Designing a minibinder against CheW

The target is the chemotaxis protein CheW from Actinomycetota.

Target sequence, possibly a single domain: MSTRLVTFTLHGHLYGVDVDAVQEVLRTQPRTRIPLAPKTLGGLINLRGQVLSAVDMREQLELPARSDEQEPMVVVIRVAGEPVAMLVDSIGSVVDVEDDQFELPPDTLSGASRELLLGAYKLHDQLLLALDVERAVAA

Starting binder sequence: NKEEEKKEKKYKKLIKKLVKKLRKKVGKEFYSKMMVNFQGYFIIILIDEENNIFAAAADKNPAKAYQNFAEEFAENWDEIVEEAR

The two are predicted to dock like this:
């Protein structure tokens, strides 16, 4: 059985989400920052006249903050029919993975990171960390 | 609770006055709106008819979100007017 994932990077690691959850991917998107907001609330995006909140995925996964000179890219996902933006470092390819590549999340991940993952897929040269989209944007 | 509802009402009224002042100052239509995201934050935004965003504030408590927004709007009035022109 195979699963198709949209992939992206965060702090040098490869992550993925089910392609069926993805509305679109964007390389550069103006964002409005929200003063005094928590770091996990990465601001707001006007996407074709619709205002979306943006989740800072580095902050959600308790990864080091992106440098001020890095512009995040955007994966727009749909949860219960509602769009939400995920801020990521870079957008990867769409990959197909098989069930026999699947394993539980590595023990070396932080507790917060582990709770946002469905698991991992062994690829030839790296591990692809599969995110639970609902948990990832709600945490 | 009643104290937080009273506080929320107060800041909503102030925000309405500030939006009216902005409309007169700039000569364009503006609106304040509230949304709630999946993280449970109440987010207040100042927008035009095209949903361009000129100010925003957020909090998990709605009364605080409105308070933060009113303070942000008032404290950065000149900058907001300049961006809105």
């Amino acid at each position: 059985m195979s699963t198709r994932l949209v992939t992206f990077t965060l702090h040098g690691h490869l992550y993925g989400v089910d392609v069926d959850a993805v509305q679109e991917v964007l390389r550069t998107q103006p964002r409005t920052r929200i003063p005094l907001a928590p770091k996990t609330l990465g601001g707001l995006i006007n996407l074709r006249g619709q205002v979306l909140s943006a989740v800072d995925m580095r902050e959600q996964l308790e990864l080091p903050a992106r440098s001020d000179e890095q512009e995040p890219m955007v994966v727009v996902i749909r949860v219960a029919g509602e769009p939400v933006a995920m801020l990521v470092d870079s957008i990867g390819s769409v990959v197909d993975v098989e069930d026999d590549q699947f394993e539980l999340p590595p023990d070396t991940l932080s507790g917060a990171s582990r709770e946002l993952l469905l698991g991992a897929y062994k690829l030839h040269d790296q591990l692809l960390l599969a995110l639970d989209v609902e948990r990832a944007v709600a945490a | 609770n009643k104290e937080e509802e009273k506080k929320e009402k107060k800041y909503k009224k102030l925000i309405k006055k500030l939006v009216k002042k902005l409309r007169k100052k700039v000569g364009k239509e503006f609106y304040s709106k509230m949304m709630v995201n999946f993280q449970g934050y109440f987010i207040i935004i100042l927008i035009d008819e095209e949903n361009n965003i000129f100010a925003a504030a957020a909090d998990k408590n709605p009364a605080k979100a409105y308070q933060n927004f009113a303070e942000e709007f008032a404290e950065n009035w000149d900058e907001i007017v300049e961006e809105a022109r």

All structures and binding effects described here, however plausible, are computed rather than measured.

The first mutant, Ile53→Leu, alters a binder loop residue that rests on target Thr32, Leu44 and Val51. It is predicted to bind more weakly than the reference, meaning the best design so far, here the starting sequence. Leucine reaches the same partners, so the contacts do not explain the loss; the position of the side-chain branch may matter.

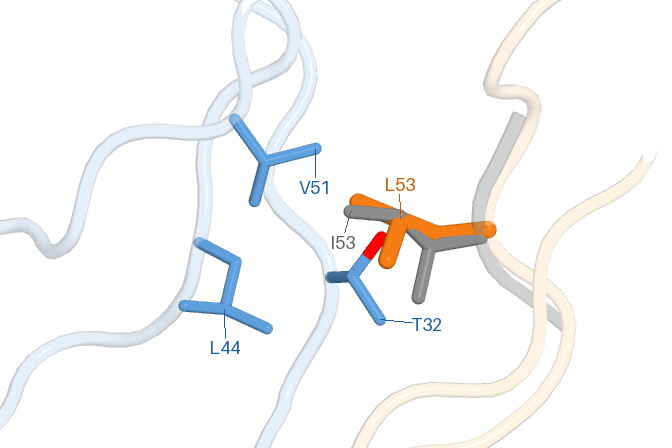
Ile53→Leu beside target Thr32, Leu44 and Val51, with the old side chain gray, the new one orange and target residues blue. Each close-up shows one of several predicted models, with close polar atoms joined by dashes; some don't hold up in repeat predictions, and the text doesn't count them.

Ile53→Val shortens the same side chain facing target Thr32, Leu44 and Val51. The predicted outcome is essentially no change in binding, and the reference stays. Valine gives up target Leu44, while binder Ile43 picks up target Ile34. Unlike leucine, both valine and isoleucine branch at the beta carbon, suggesting that shape counts for more than size here.

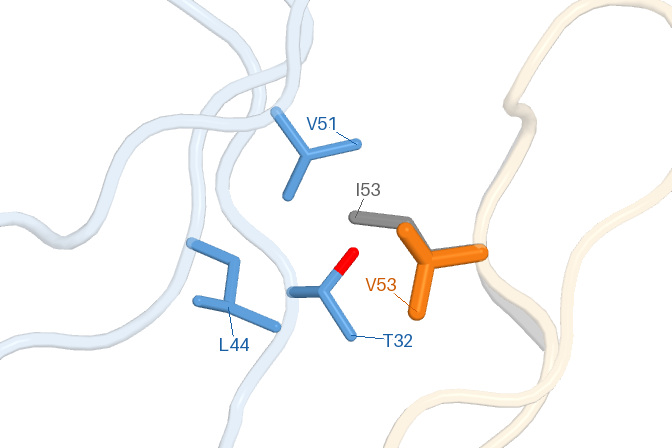
Ile53→Val with target Thr32, Leu44 and Val51.

Gln39→Glu places a charge on a binder loop residue that hydrogen-bonds to both the backbone and the side chain of target Thr40. Binding is predicted to be impaired. Glutamate keeps the side-chain bond and touches target Ala138, but the backbone bond goes, and binder Tyr41 leaves target Leu41. A carboxylate may be costly to shield from water at this spot.

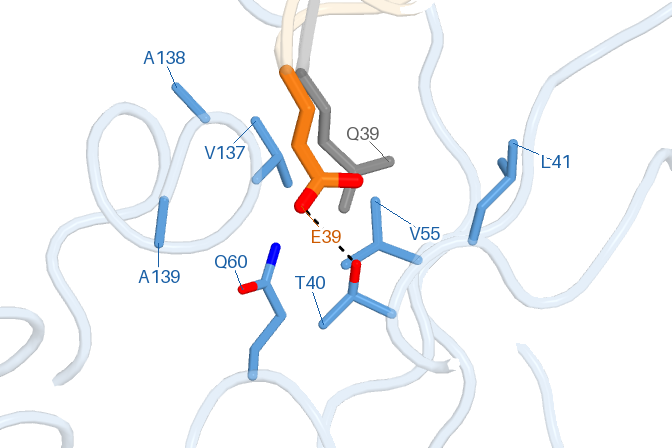
Gln39→Glu with target Thr40, Leu41 and Ala138.

Tyr41→Gln removes an aromatic ring that lies against target Pro38 and Leu41 from the binder's second strand. Should it be adopted, the target is expected to be held about equally tightly, so the reference is unchanged. Glutamine maintains both contacts, probably through its methylene groups, and the ring appears dispensable.

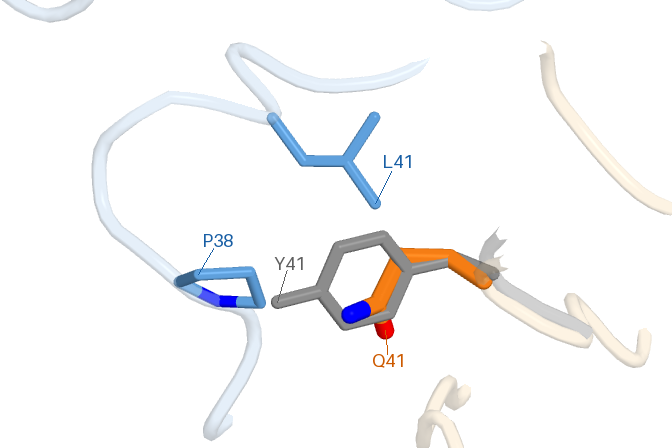
Tyr41→Gln with target Pro38 and Leu41.

Phe38→Tyr adds a hydroxyl to a binder loop residue nestled against target Val79, Glu82, Val84 and Val137. This mutant is predicted to show weaker binding than the reference. Of those partners tyrosine retains only Val137, adding target Ala138, and binder Gln39 loses its bond to the target Thr40 backbone. The longer, more polar side chain probably fits this valine-rich patch poorly.

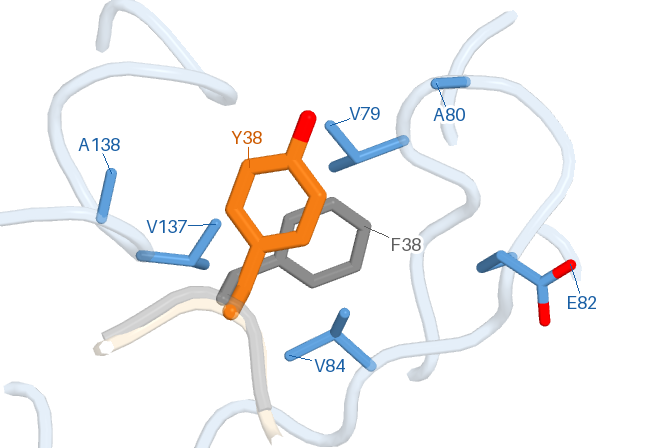
Phe38→Tyr with target Val79, Glu82, Val84, Val137 and Ala138.

Glu72→Leu changes a residue in the binder's second helix that leans on target Pro35. The computed outcome is no appreciable change in binding, and the mutation is not kept. Leucine meets the same proline, which suggests that this contact needs neither the charge nor extra hydrophobicity.

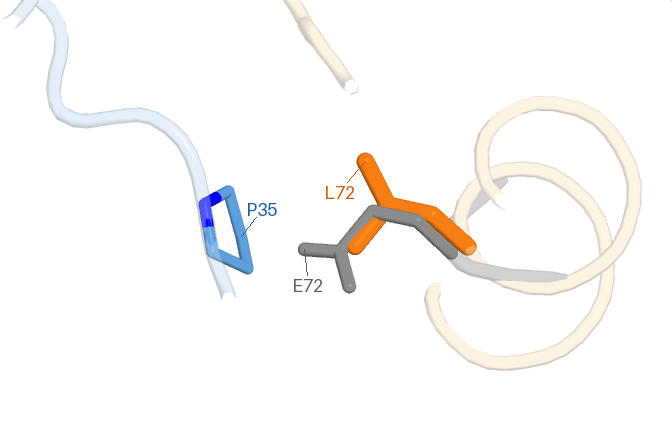
Glu72→Leu with target Pro35.

Ile43→Tyr enlarges a residue on the binder's second strand that sits against target Leu41 and Leu44. Modelled binding is severely impaired. Tyrosine touches target Leu44 and Ser53 but not Leu41, which also loses binder Tyr41, and the bond from binder Gln39 to the target Thr40 backbone disappears. The ring is probably too bulky for a site suited to a compact aliphatic group, and so disturbs its neighbors.

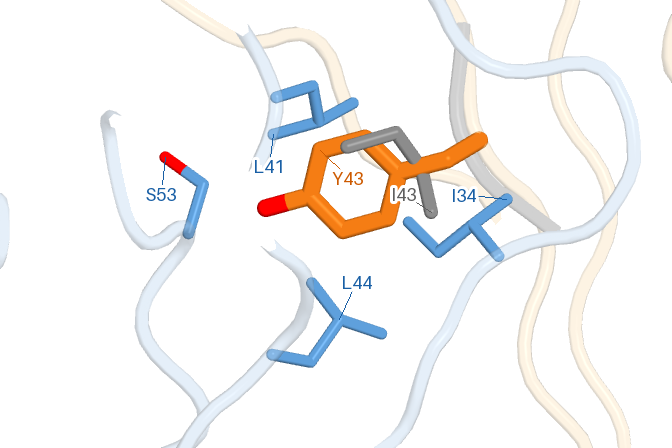
Ile43→Tyr with target Ile34, Leu41, Leu44 and Ser53.

Gln39→Ile replaces the binder amide that hydrogen-bonds to target Thr40 with a branched hydrocarbon. Should it be adopted, the target is expected to be held far more weakly. Isoleucine touches target Ala138 and forms neither hydrogen bond, while binder Phe38 loses target Val79 and binder Tyr41 loses target Leu41. Branching close to the backbone may distort the loop, spreading the damage beyond the missing bonds.

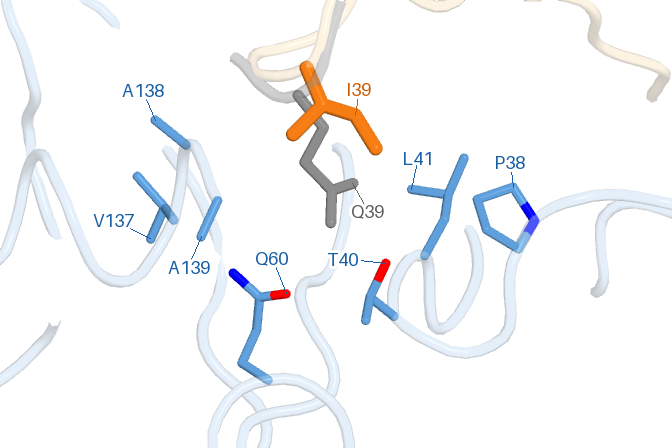
Gln39→Ile with target Thr40, Leu41 and Ala138.

Ala56→Trp puts a large ring system on the binder's third strand, where alanine only grazes target Ile34, Pro35 and Leu44. The mutant is predicted to bind much more weakly than the reference. Tryptophan hydrogen-bonds to the target Thr32 backbone and contacts target Thr32, Ile34, Ala37, Leu41, Gly43 and Leu44. Other new contacts appear too, yet binder Gln39, Tyr41 and Ile53 each lose an existing one. The indole likely acts as a wedge: more contact need not mean a better fit.

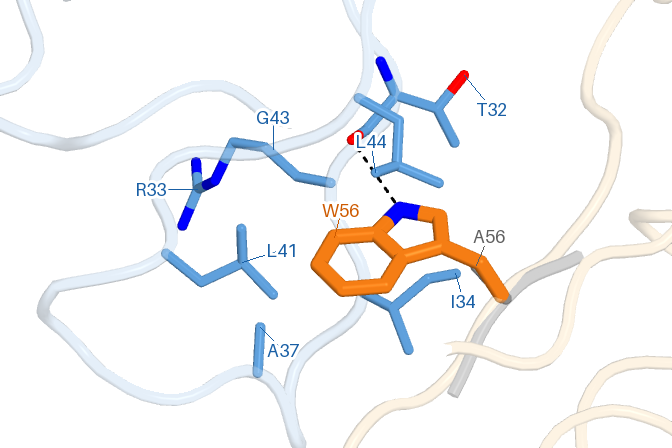
Ala56→Trp with target Thr32, Ile34, Ala37, Leu41, Gly43 and Leu44.

Tyr41→Leu/Ile53→Met changes two binder residues, the first lying on target Pro38 and Leu41, the second on target Thr32, Leu44 and Val51. The predicted outcome for binding is a decline. Both replacements keep those partners, and methionine also reaches target Asn46. Binder Asn37 gains a hydrogen bond to target Ser53, while binder Ile43 loses target Leu41. Losing the beta branch at position 53 is a plausible cause, but the two mutations cannot be judged separately.

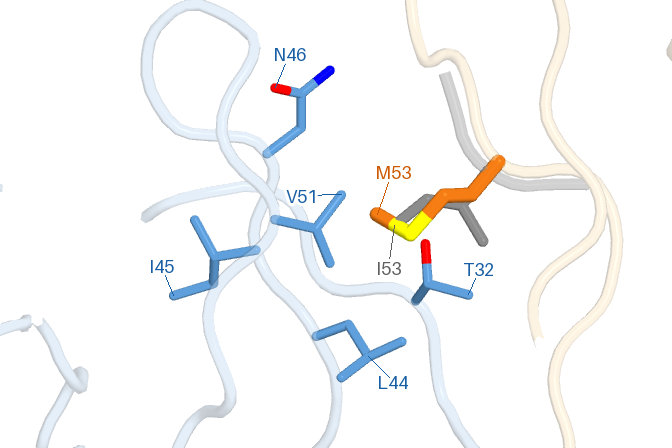
The Ile53→Met mutation with target Thr32, Leu44, Asn46 and Val51.

Asn51→Gly strips the side chain from a binder loop residue that touches target Gly49, hydrogen-bonds to that glycine's backbone, and makes a backbone hydrogen bond with target Asn46. Binding is predicted to be improved, and this mutant becomes the reference. Glycine keeps only the Asn46 bond. Elsewhere, binder Phe38 gains target Ala138 and binder Gln39 loses its bond to the target Thr40 backbone. These contacts do not account for the gain; perhaps glycine lets the loop turn with less strain.

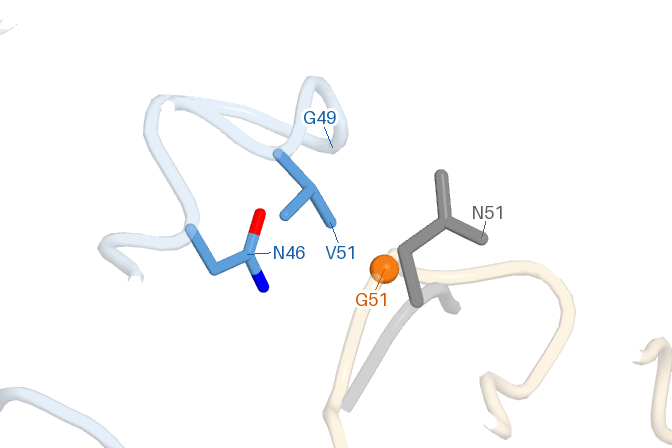
Asn51→Gly with target Asn46, Gly49 and Val51.

Ile53→Pro, made with binder Gly51 now in place, constrains the loop where isoleucine meets target Thr32, Leu44 and Val51. Should it be adopted, the target is expected to be held more weakly. Proline keeps those partners and adds a backbone hydrogen bond with target Thr32. However, target Asn46 now bonds to binder Asn52 instead of Gly51, binder Ile45 shifts from target Val51 to Leu44, and binder Ile43 loses target Leu41. The rigid ring seems to reshape the loop unfavorably.

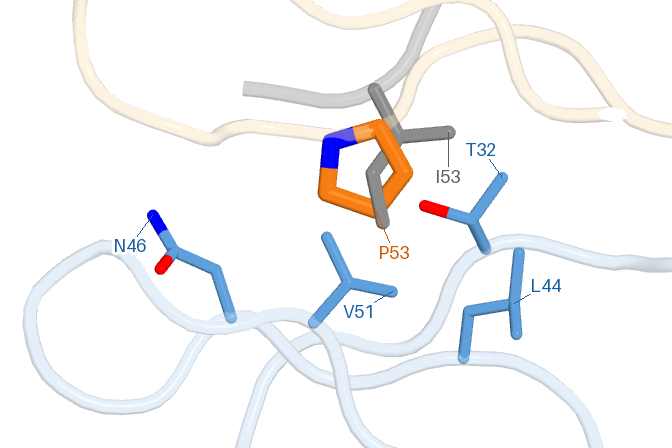
Ile53→Pro with target Thr32, Leu44, Asn46 and Val51.

Ile53→Gln brings a polar side chain to the binder's contact with target Thr32, Leu44 and Val51. This mutant is predicted to show far weaker binding than the reference. Glutamine hydrogen-bonds to target Thr32 and the backbone of target Ile45, and still touches Thr32 and Val51, but leaves Leu44. The binder's own Ile45 again trades target Val51 for Leu44. The new bonds probably cannot repay the cost of burying an amide in place of a well-fitted hydrocarbon.

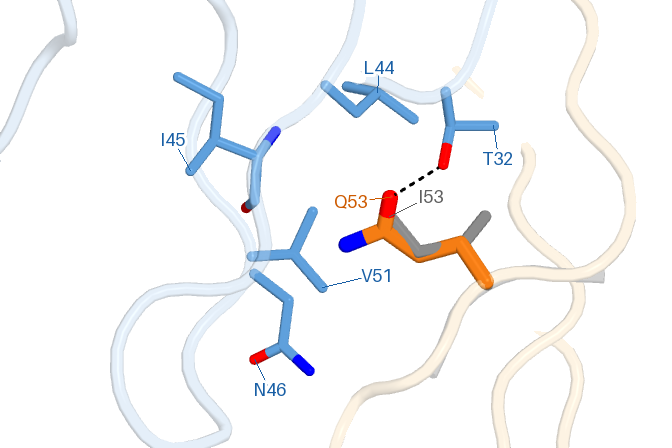
Ile53→Gln with target Thr32, Leu44, Ile45 and Val51.

Asn37→Ser/Phe38→Pro alters the end of the binder's first strand and the adjoining loop. Asparagine only brushes target Leu41 and Ser53, whereas phenylalanine contacts target Val79, Glu82, Val84, Val137 and Ala138. Computed binding is improved, and both mutations join the reference. Serine remains marginal, proline sits on target Val55, Val84 and Val137, and binder Met35 now lies along target Val51, Leu52 and Ser53. Binder Gln39 bonds to the backbone of target Thr40 rather than its side chain. Proline may stiffen the loop and help seat the strand, though neither mutation can be credited alone.

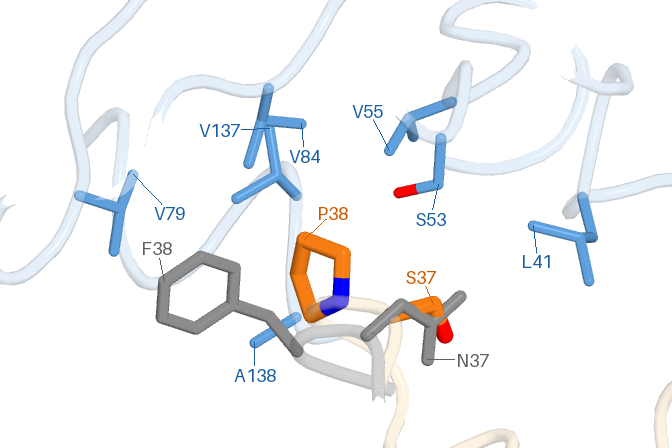
Asn37→Ser/Phe38→Pro with target Leu41, Ser53, Val55, Val84 and Val137.

Gln39→Ala/Phe54→Tyr trims the binder residue bonded to the target Thr40 backbone and modifies a third-strand residue with no lasting target contact. The predicted outcome is roughly unchanged binding, so the reference stands. Alanine loses the bond and merely skims target Val137, Ala138 and Ala139, tyrosine likewise finds no stable partner, and binder Pro38 loses target Val55. Unless the mutations offset each other, the Thr40 bond seems dispensable here, and the earlier losses at position 39 more likely reflect added charge or branching.

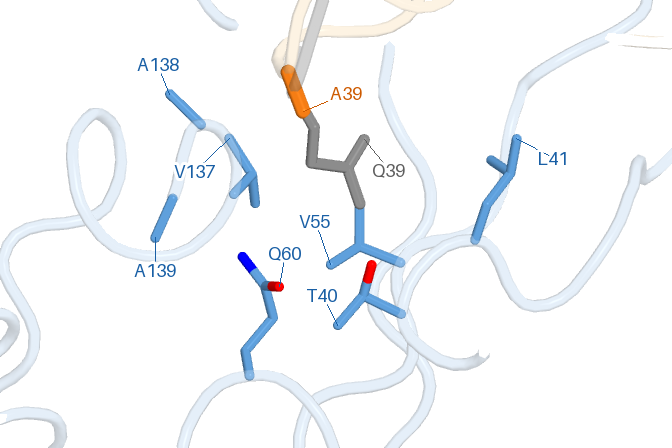
The Gln39→Ala mutation with target Thr40, Val137, Ala138 and Ala139.

Ile53→Pro is now made in the reference carrying Ser37 and Pro38, where the isoleucine still rests on target Thr32, Leu44 and Val51. Should it be adopted, the target is predicted to be held more weakly. Proline again keeps these contacts and adds the backbone bond with target Thr32, binder Ile45 gains target Leu44, and target Asn46 again exchanges binder Gly51 for Asn52. The repetition supports the idea that proline distorts this loop.

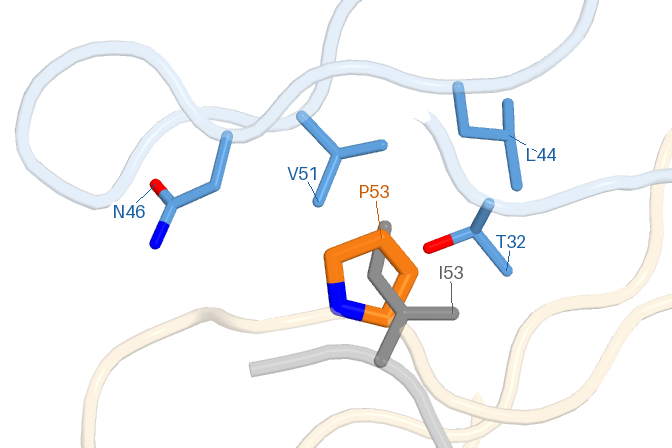
Ile53→Pro beside target Thr32, Leu44, Asn46 and Val51.

The best design overall carries Asn37→Ser/Phe38→Pro/Asn51→Gly. It is predicted to bind far better than the starting design, and its interface is modelled with confidence.

Final binder sequence: NKEEEKKEKKYKKLIKKLVKKLRKKVGKEFYSKMMVSPQGYFIIILIDEEGNIFAAAADKNPAKAYQNFAEEFAENWDEIVEEAR

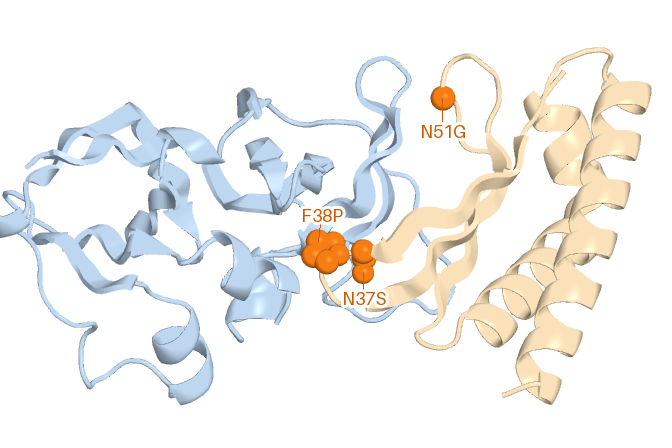
The final complex, with the target pale blue, the binder pale orange and side chains that differ from the start as orange spheres.

For this target, the predictions favor a largely hydrophobic interface with a close fit. Binder Ile43 covers target Ile34, Leu41 and Leu44, and appears to need a compact aliphatic side chain. Position 53, facing target Thr32, Leu44 and Val51, favors beta-branched isoleucine or valine. Binder Met35 and Ile45 add nonpolar contact around target Val51, though neither is varied here. In the binder loops, the predictions favor glycine at 51, which joins Glu50 in backbone hydrogen bonding with target Asn46, and proline at 38, together with serine at 37, against target Val55, Val84 and Val137.

Other binder positions look more forgiving: 41 accepts glutamine against target Pro38 and Leu41, 72 accepts leucine against target Pro35, and 39 takes glutamine or, at least alongside Tyr54, alanine. The predictions argue against large aromatics at 43 and 56, tyrosine at 38, glutamate or isoleucine at 39, and leucine, proline or glutamine at 53. They also caution against adding contacts or hydrogen bonds at the expense of the surrounding fit.